# Mutating an antibody against the RQC P-site tRNA stabilizing factor

The starting design was an antibody Fv set against the strands and adjoining loops of the RQC P-site tRNA stabilizing factor from Bacillota. Every structure and binding outcome described here was computed rather than measured.

Target: MRVDKFLKVSRLIKRRTLAKEICDSGRVEVNGRVAKAGTEVNVGDTLVIRFGQRILTVRIDQIVEQIRKENVLELYTVLQDEKRRSSREDSDEEDEDDLDD

Starting design: VH: EVQLVESGGALVQPGRSLRLSCAASGFTFSNSYMHWVRQAPGKGLEWVSGISPSGRGTGYADSVKGRFTISRDNAKNSLYLQVNSLRAEDTALYYCVKDHYDVKNSKGLEGYLDYWGQGTLVTVSS VL: DIVMTQFPLSLPVTPGEPASISCRSSQSLRVGNGINFLDWYLQKPGQSPQLLIYLASKRASGVPDRFSGSGSGTDFTLKISRVEAEDVGVYYCMQSLKLPTFGQGTRLEIK

The predicted pose of the binder on its target:
Amino acid sequence: MRVDKFLKVSRLIKRRTLAKEICDSGRVEVNGRVAKAGTEVNVGDTLVIRFGQRILTVRIDQIVEQIRKENVLELYTVLQDEKRRSSREDSDEEDEDDLDD
Amino acid sequence: EVQLVESGGALVQPGRSLRLSCAASGFTFSNSYMHWVRQAPGKGLEWVSGISPSGRGTGYADSVKGRFTISRDNAKNSLYLQVNSLRAEDTALYYCVKDHYDVKNSKGLEGYLDYWGQGTLVTVSS
Amino acid sequence: DIVMTQFPLSLPVTPGEPASISCRSSQSLRVGNGINFLDWYLQKPGQSPQLLIYLASKRASGVPDRFSGSGSGTDFTLKISRVEAEDVGVYYCMQSLKLPTFGQGTRLEIK
Repeated sequence: MRVDKFLKVSRLIKRRTLAKEICDSGRVEVNGRVAKAGTEVNVGDTLVIRFGQRILTVRIDQIVEQIRKENVLELYTVLQDEKRRSSREDSDEEDEDDLDD
Repeated sequence: EVQLVESGGALVQPGRSLRLSCAASGFTFSNSYMHWVRQAPGKGLEWVSGISPSGRGTGYADSVKGRFTISRDNAKNSLYLQVNSLRAEDTALYYCVKDHYDVKNSKGLEGYLDYWGQGTLVTVSS
Repeated sequence: DIVMTQFPLSLPVTPGEPASISCRSSQSLRVGNGINFLDWYLQKPGQSPQLLIYLASKRASGVPDRFSGSGSGTDFTLKISRVEAEDVGVYYCMQSLKLPTFGQGTRLEIK
């Protein structure tokens, strides 16, 4: 199965055209190699997907042409989900208290 | 405590078939990817097959593809390996192995094959 | 398809001395976020294999700190700073980037 189709079927990326664009811009790796939209994927492959500041690493558990929305988590295992960082990477934004003054 | 108990290994002639079983306990079996790994006497480890939590996703080593079938029964917490058209080179101790990751309760990056049973011996001899 | 090659295949050691085992993969196991999908297992005599080191360098729960893993890409090393009698057995590297494959094993023995 093409990686762009897998991304759409699994709903990791909601639209096929966006999945194709993300692959062709170099933001998807299959088994450590930068993929194109047409790169073939198989059960057991590792995907690394970059969504701006979010980096998602998954293992492919199942390849199917279609699946019910509530069952999409059967298709992959999340190995790591490195979620977005604050706009000030090391800043503590909860210390904004004003003041004793 | 995770426990994996294999059974069904036997001495058989080439061309025969066996069904290996693994009884699992101590974890949510239906959430875990499961594997079979084998070891020929005096030899190294060989990954044989894996199966997704639902049972719908399967993978096989090239050496067994088309001859072996992995399956599971989540209601019985049991993993199976149907081993057909057995050859002398299939002689091995077959381990049932739990994957660390599950579909609903990942704790981040960890080791892949974290719990192993004691194995069940298949001997293929004329 | 990823071939894992270990050496040495046999490693006699004197208790209290260091040991080092090498593992080479036929392709890089490192992904773009820096993770290396390489694990080490120990099989003690008469026992099932047990996880020792995961993701190249992280010790599994209960593994003594005399064991350390290092390396990246295609070349990885397992080191034991001071070998003890309980460390005898066969050590295997394994890649988990794709469907798993193991190295041939390194037998560690007391000479």

Numbering is sequential along each chain. Antibody residues are marked HC (heavy chain) or LC (light chain), and unmarked residues belong to the target.

CDR-H2 lay against helix residue E74, while CDR-H3 reached R59 and the strand from T77 to Q80. CDR-L1 and CDR-L3 covered the area around E29, N31, T46 and V48.

## HC S52R

HC S52, in CDR-H2, had no steady target contact. The predicted verdict on arginine was improved binding.

HC R52 formed salt bridges with D61 and E74 and hydrogen-bonded to T77 and the backbone of L73, E74 and Y76. Its reach and charge probably suited this acidic patch, outweighing contacts lost by HC Y33, S54 and R56. This became the best design so far.

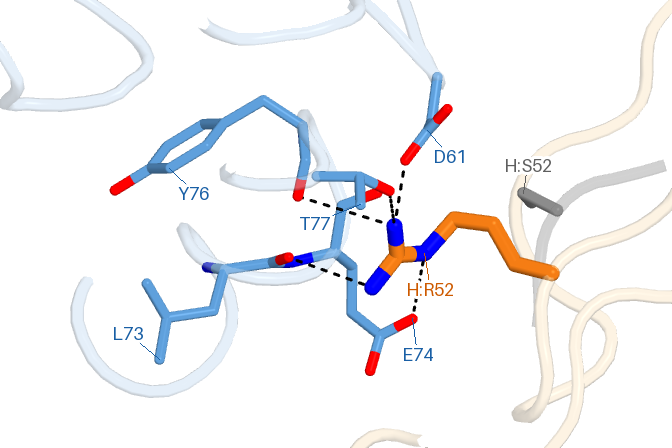
HC S52R, with the old side chain gray, the new one orange, and target D61, L73, E74, Y76 and T77 blue. Here and below, any dashes link polar atoms that lie close in one sampled model; the text counts only contacts that most of the models share.

## HC R52W and HC Y112D

HC R52 bridged D61 and E74, and HC Y112 in CDR-H3 rested against R59. Predicted binding after these mutations deteriorated sharply.

No reliable pose emerged. Tryptophan cannot form arginine's salt bridges, a plausible cause, though the aspartate may have contributed.

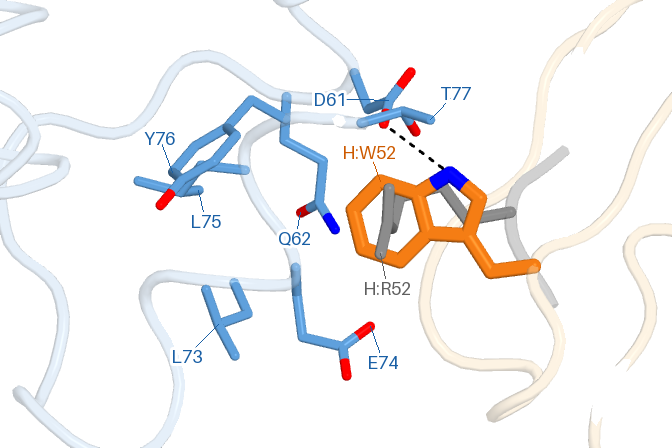
HC R52W near target D61, E74 and T77.

## HC Y101N and LC G32Q

HC Y101 in CDR-H3 packed against T77, and the backbone of LC G32 in CDR-L1 hydrogen-bonded to E29 and R50. With these mutations, modelled affinity fell.

The asparagine only grazed T77 and L79. The glutamine kept the E29 bond and lay against E29 and V48, but the R50 bond disappeared. Weakening either site could have mattered.

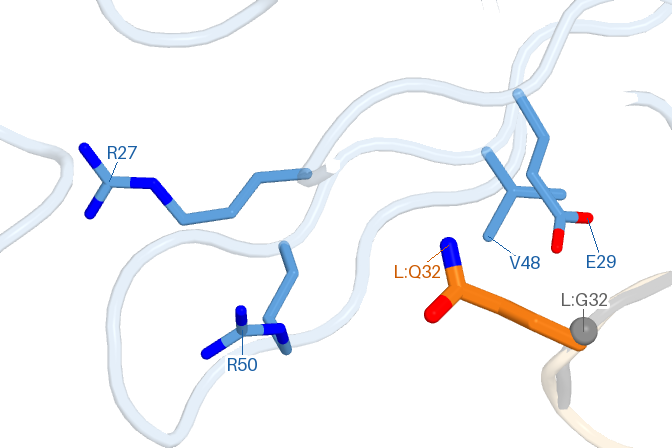
LC G32Q near target E29, V48 and R50.

## HC S54R and LC L97W

HC S54 hydrogen-bonded to E74. LC L97 in CDR-L3 packed against N31 and T46, with backbone bonds to the latter. Set against the best design so far, this variant was a much weaker predicted binder.

Its placement was uncertain, and either larger side chain might have crowded the interface.

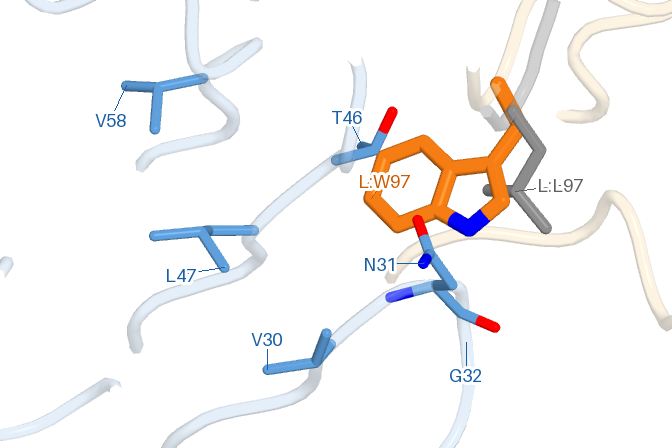
LC L97W laid onto the earlier pose, near target N31 and T46.

## HC D99T

HC D99 in CDR-H3 formed a salt bridge with R59. Introducing threonine was predicted to lower binding greatly.

The model found no dependable pose. This lone mutation suggested that the aspartate mattered, through its charge or by shaping the loop.

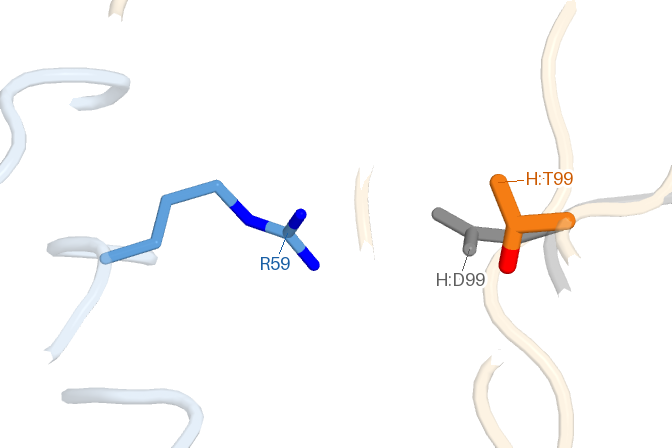
HC D99T laid onto the earlier pose, near target R59.

## LC V31S and LC N33F

In CDR-L1, LC V31 packed against target G32 and V48, while LC N33 hydrogen-bonded to T57 and E82. The computed verdict was greatly reduced binding.

No pose could be trusted. Serine offers less nonpolar surface and phenylalanine's ring cannot replace the amide's hydrogen bonds, so either could have been responsible.

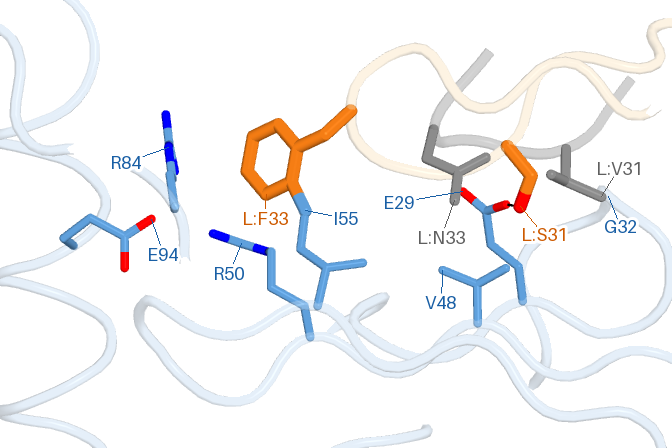
LC V31S and N33F near target G32, V48 and I55.

## HC N31D, HC R56L, HC L109I and LC G32S

HC N31 lacked steady contacts, and HC R56 brushed Q62 and E74. HC L109 packed against L79 and Q80, pairing backbones with L79. LC G32 bonded to E29 and R50. Modelled binding after these mutations improved.

HC D31 remained unengaged, and HC I109 kept leucine's contacts. HC L56 packed against E74 and bonded to Q62 through its backbone. LC S32 added side-chain hydrogen bonds to E29 and R50. The added packing and polar contacts may have helped, though no mutation was isolated. All four were carried forward.

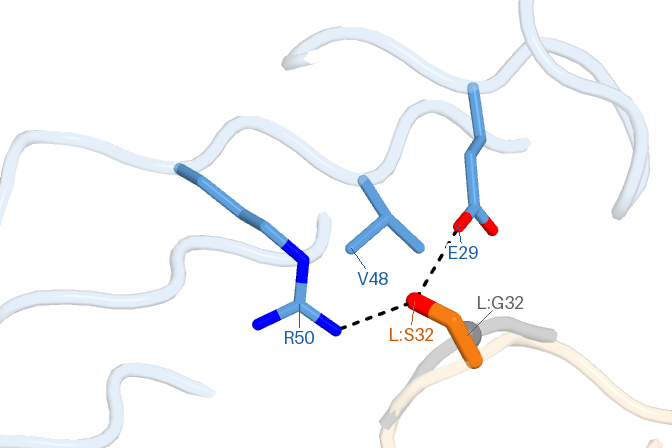
LC G32S near target E29, V48 and R50.

## HC V103P and HC Y112R

In CDR-H3, HC V103 had no steady contact and HC Y112 leaned on R59. With these mutations, predicted affinity rose.

The proline made no steady contact either, and the arginine put a like charge beside R59, which does not explain a gain. HC Y101 acquired a hydrogen bond to the V78 backbone, perhaps because the loop settled differently. Both mutations were kept.

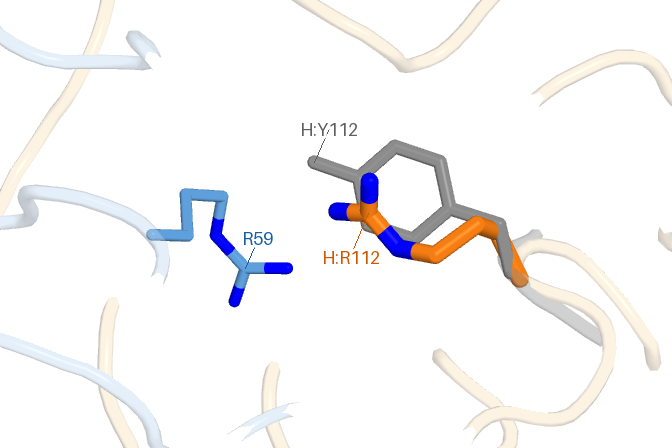
HC Y112R beside target R59.

## HC S32I and HC G111F

Neither HC S32 in CDR-H1 nor HC G111 in CDR-H3 steadily touched the target. This variant was a weaker predicted binder than the best design so far.

The isoleucine stayed unengaged, while the phenylalanine packed against G44 and R59. HC I109 gained contacts, but HC Y33 lost its hydrogen bond and packing with T77, and HC R52 lost its Y76 bond. Added bulk may have displaced more useful interactions.

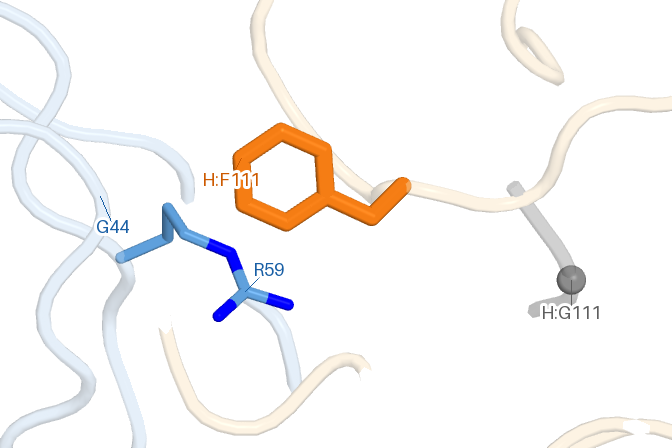
HC G111F near target G44 and R59, with the old binder laid onto the new pose.

## HC Y101N and LC S32H

HC Y101 contacted T77 and V78, and LC S32 bonded to E29 and R50. Introducing these mutations lowered computed binding.

Histidine preserved serine's bonds, whereas asparagine lost steady contact. Both variants containing HC Y101N did worse, suggesting that the ring was useful, although neither tested it alone.

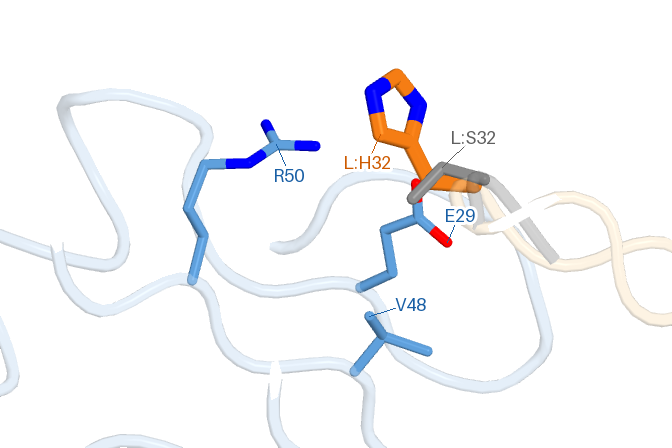
LC S32H near target E29, V48 and R50.

## LC N33R and LC S96A

LC N33 bonded to T57 and E82, and LC S96 in CDR-L3 skimmed T46. The modelled verdict was much reduced binding.

Alanine still skimmed T46. Arginine gained an E82 salt bridge and packed against I55 but lost the T57 bond, while HC Y33 and Y101 lost bonds to T77 and V78. Like the earlier phenylalanine, it may have been too large.

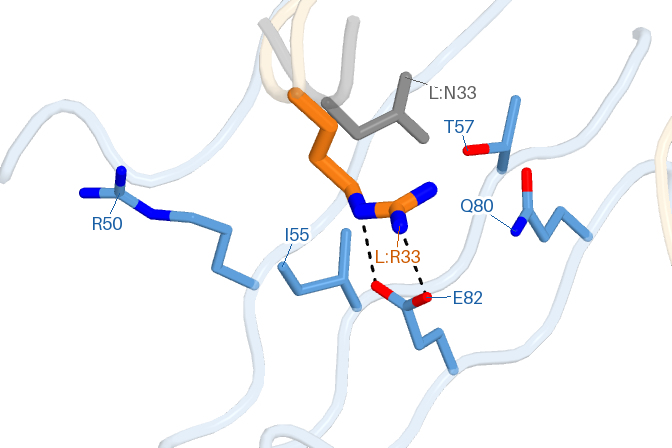
LC N33R near target I55, T57 and E82.

## HC E110K

HC E110 in CDR-H3 had no steady target contact. Predicted binding after this charge reversal deteriorated markedly.

Lysine made none either, so contacts did not explain the loss. Altered loop shape or longer-range electrostatics might have.

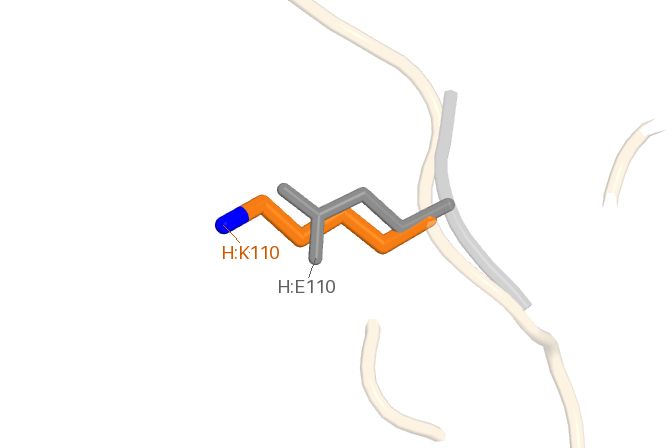
HC E110K, with no target residue close enough to draw.

## HC Y33Q, HC R52L, HC G108A and LC I35T

HC Y33 in CDR-H1 held T77, and HC R52 bridged D61 and E74. HC G108 and LC I35 lightly touched L79 and Q80, respectively. With these mutations, expected affinity fell steeply.

No convincing pose remained. Losing the arginine was again a likely factor, though the other mutations confounded that reading.

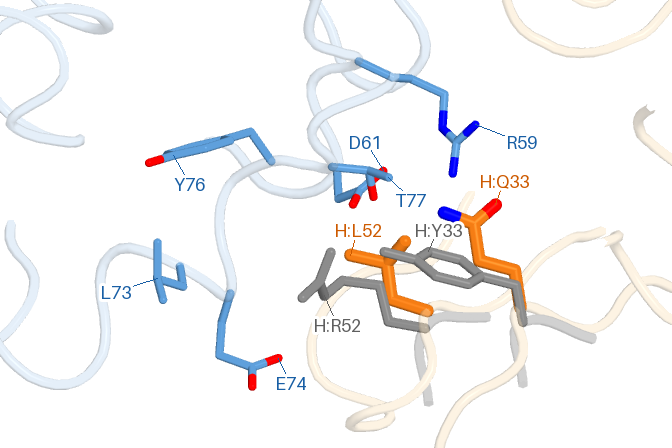
HC R52L and Y33Q laid onto the earlier pose, near target D61, E74 and T77.

## HC Y33G, HC L56Y, HC I109L and LC L99E

HC Y33 contacted T77, HC L56 met E74, HC I109 lay along L79 and Q80, and LC L99 rested on G44. Against the best design so far, this variant was a far weaker predicted binder.

The new tyrosine reached Q62, I67, N71 and E74, but the glycine and glutamate made no steady contacts. HC L109 met V78 instead of L79. Since leucine had paired with L79 earlier, the other mutations probably contributed to that slip.

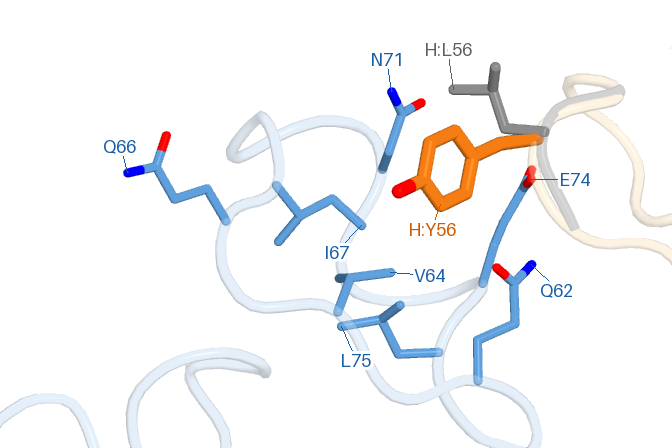
HC L56Y near target Q62, I67, N71 and E74, with the old binder laid onto the new pose.

## LC Q27F

LC Q27 in CDR-L1 grazed target R33. Introducing phenylalanine left predicted binding about the same.

The ring packed against target N31 and R33, but this apparently peripheral contact added little, and the mutation was not kept.

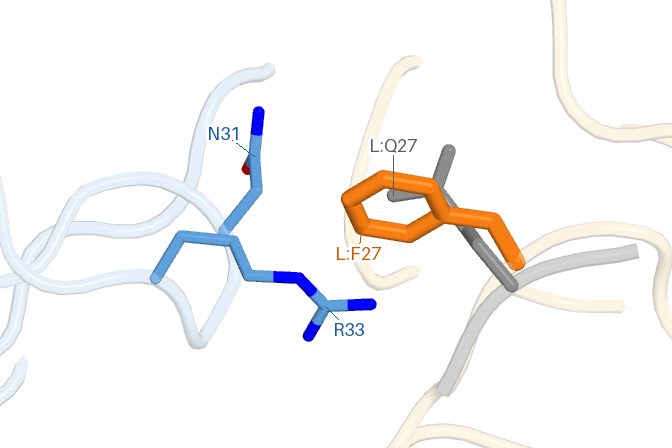
LC Q27F near target N31 and R33.

## HC S54R and LC F37H

HC S54 bonded to E74, and LC F37 in CDR-L1 packed against T46 and L79. The predicted verdict was strongly reduced binding.

The pose shifted. Arginine contacted E74 without a salt bridge, and histidine bonded to the L79 backbone but left T46. HC Y33 lost T77, and HC R52 stopped packing against D61. Both HC S54R variants fared poorly, hinting at crowding, though neither isolated it.

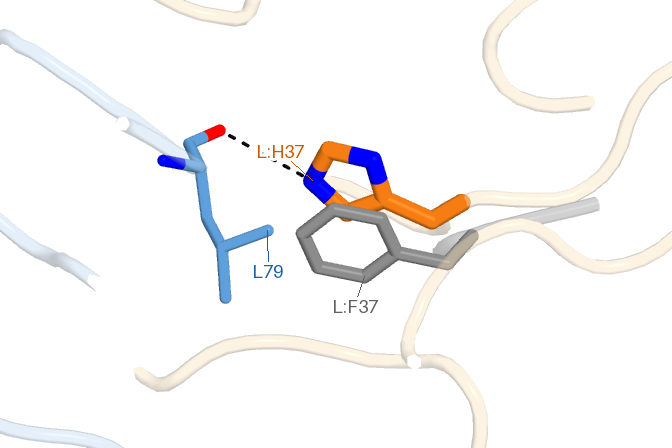
LC F37H near target L79, with the old binder laid onto the new pose.

## What this target wants from a binder

The best design overall combined HC N31D, S52R, R56L, V103P, L109I and Y112R with LC G32S. It was predicted to bind far better than the start, with a confidently modelled interface.

Final design: VH: EVQLVESGGALVQPGRSLRLSCAASGFTFSDSYMHWVRQAPGKGLEWVSGIRPSGLGTGYADSVKGRFTISRDNAKNSLYLQVNSLRAEDTALYYCVKDHYDPKNSKGIEGRLDYWGQGTLVTVSS VL: DIVMTQFPLSLPVTPGEPASISCRSSQSLRVSNGINFLDWYLQKPGQSPQLLIYLASKRASGVPDRFSGSGSGTDFTLKISRVEAEDVGVYYCMQSLKLPTFGQGTRLEIK

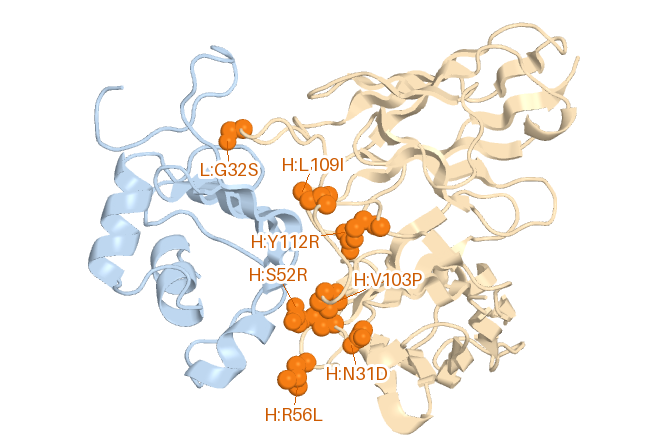
The final complex, with the target pale blue, the binder pale orange and mutated side chains as orange spheres.

The predictions most clearly favored arginine at HC 52, spanning D61 and E74. They also supported tyrosines at HC 33 and 101 against T77, and an aliphatic residue at HC 109 pairing backbones with L79. Small polar side chains suited HC 54 near E74, LC 32 near E29 and R50, and LC 33 near T57 and E82. Nonpolar residues at LC 31, 37, 97 and 99 covered V48, L79, T46 and G44. Most of these preferences came from combined mutations and remain tentative.

The predictions argued against removing the acids at HC 99 and 110, although neither made a steady contact in the final model. They also discouraged adding bulk at the expense of existing bonds, since new contacts seemed to help only when the hold on D61, E74 and the T77 to L79 strand survived.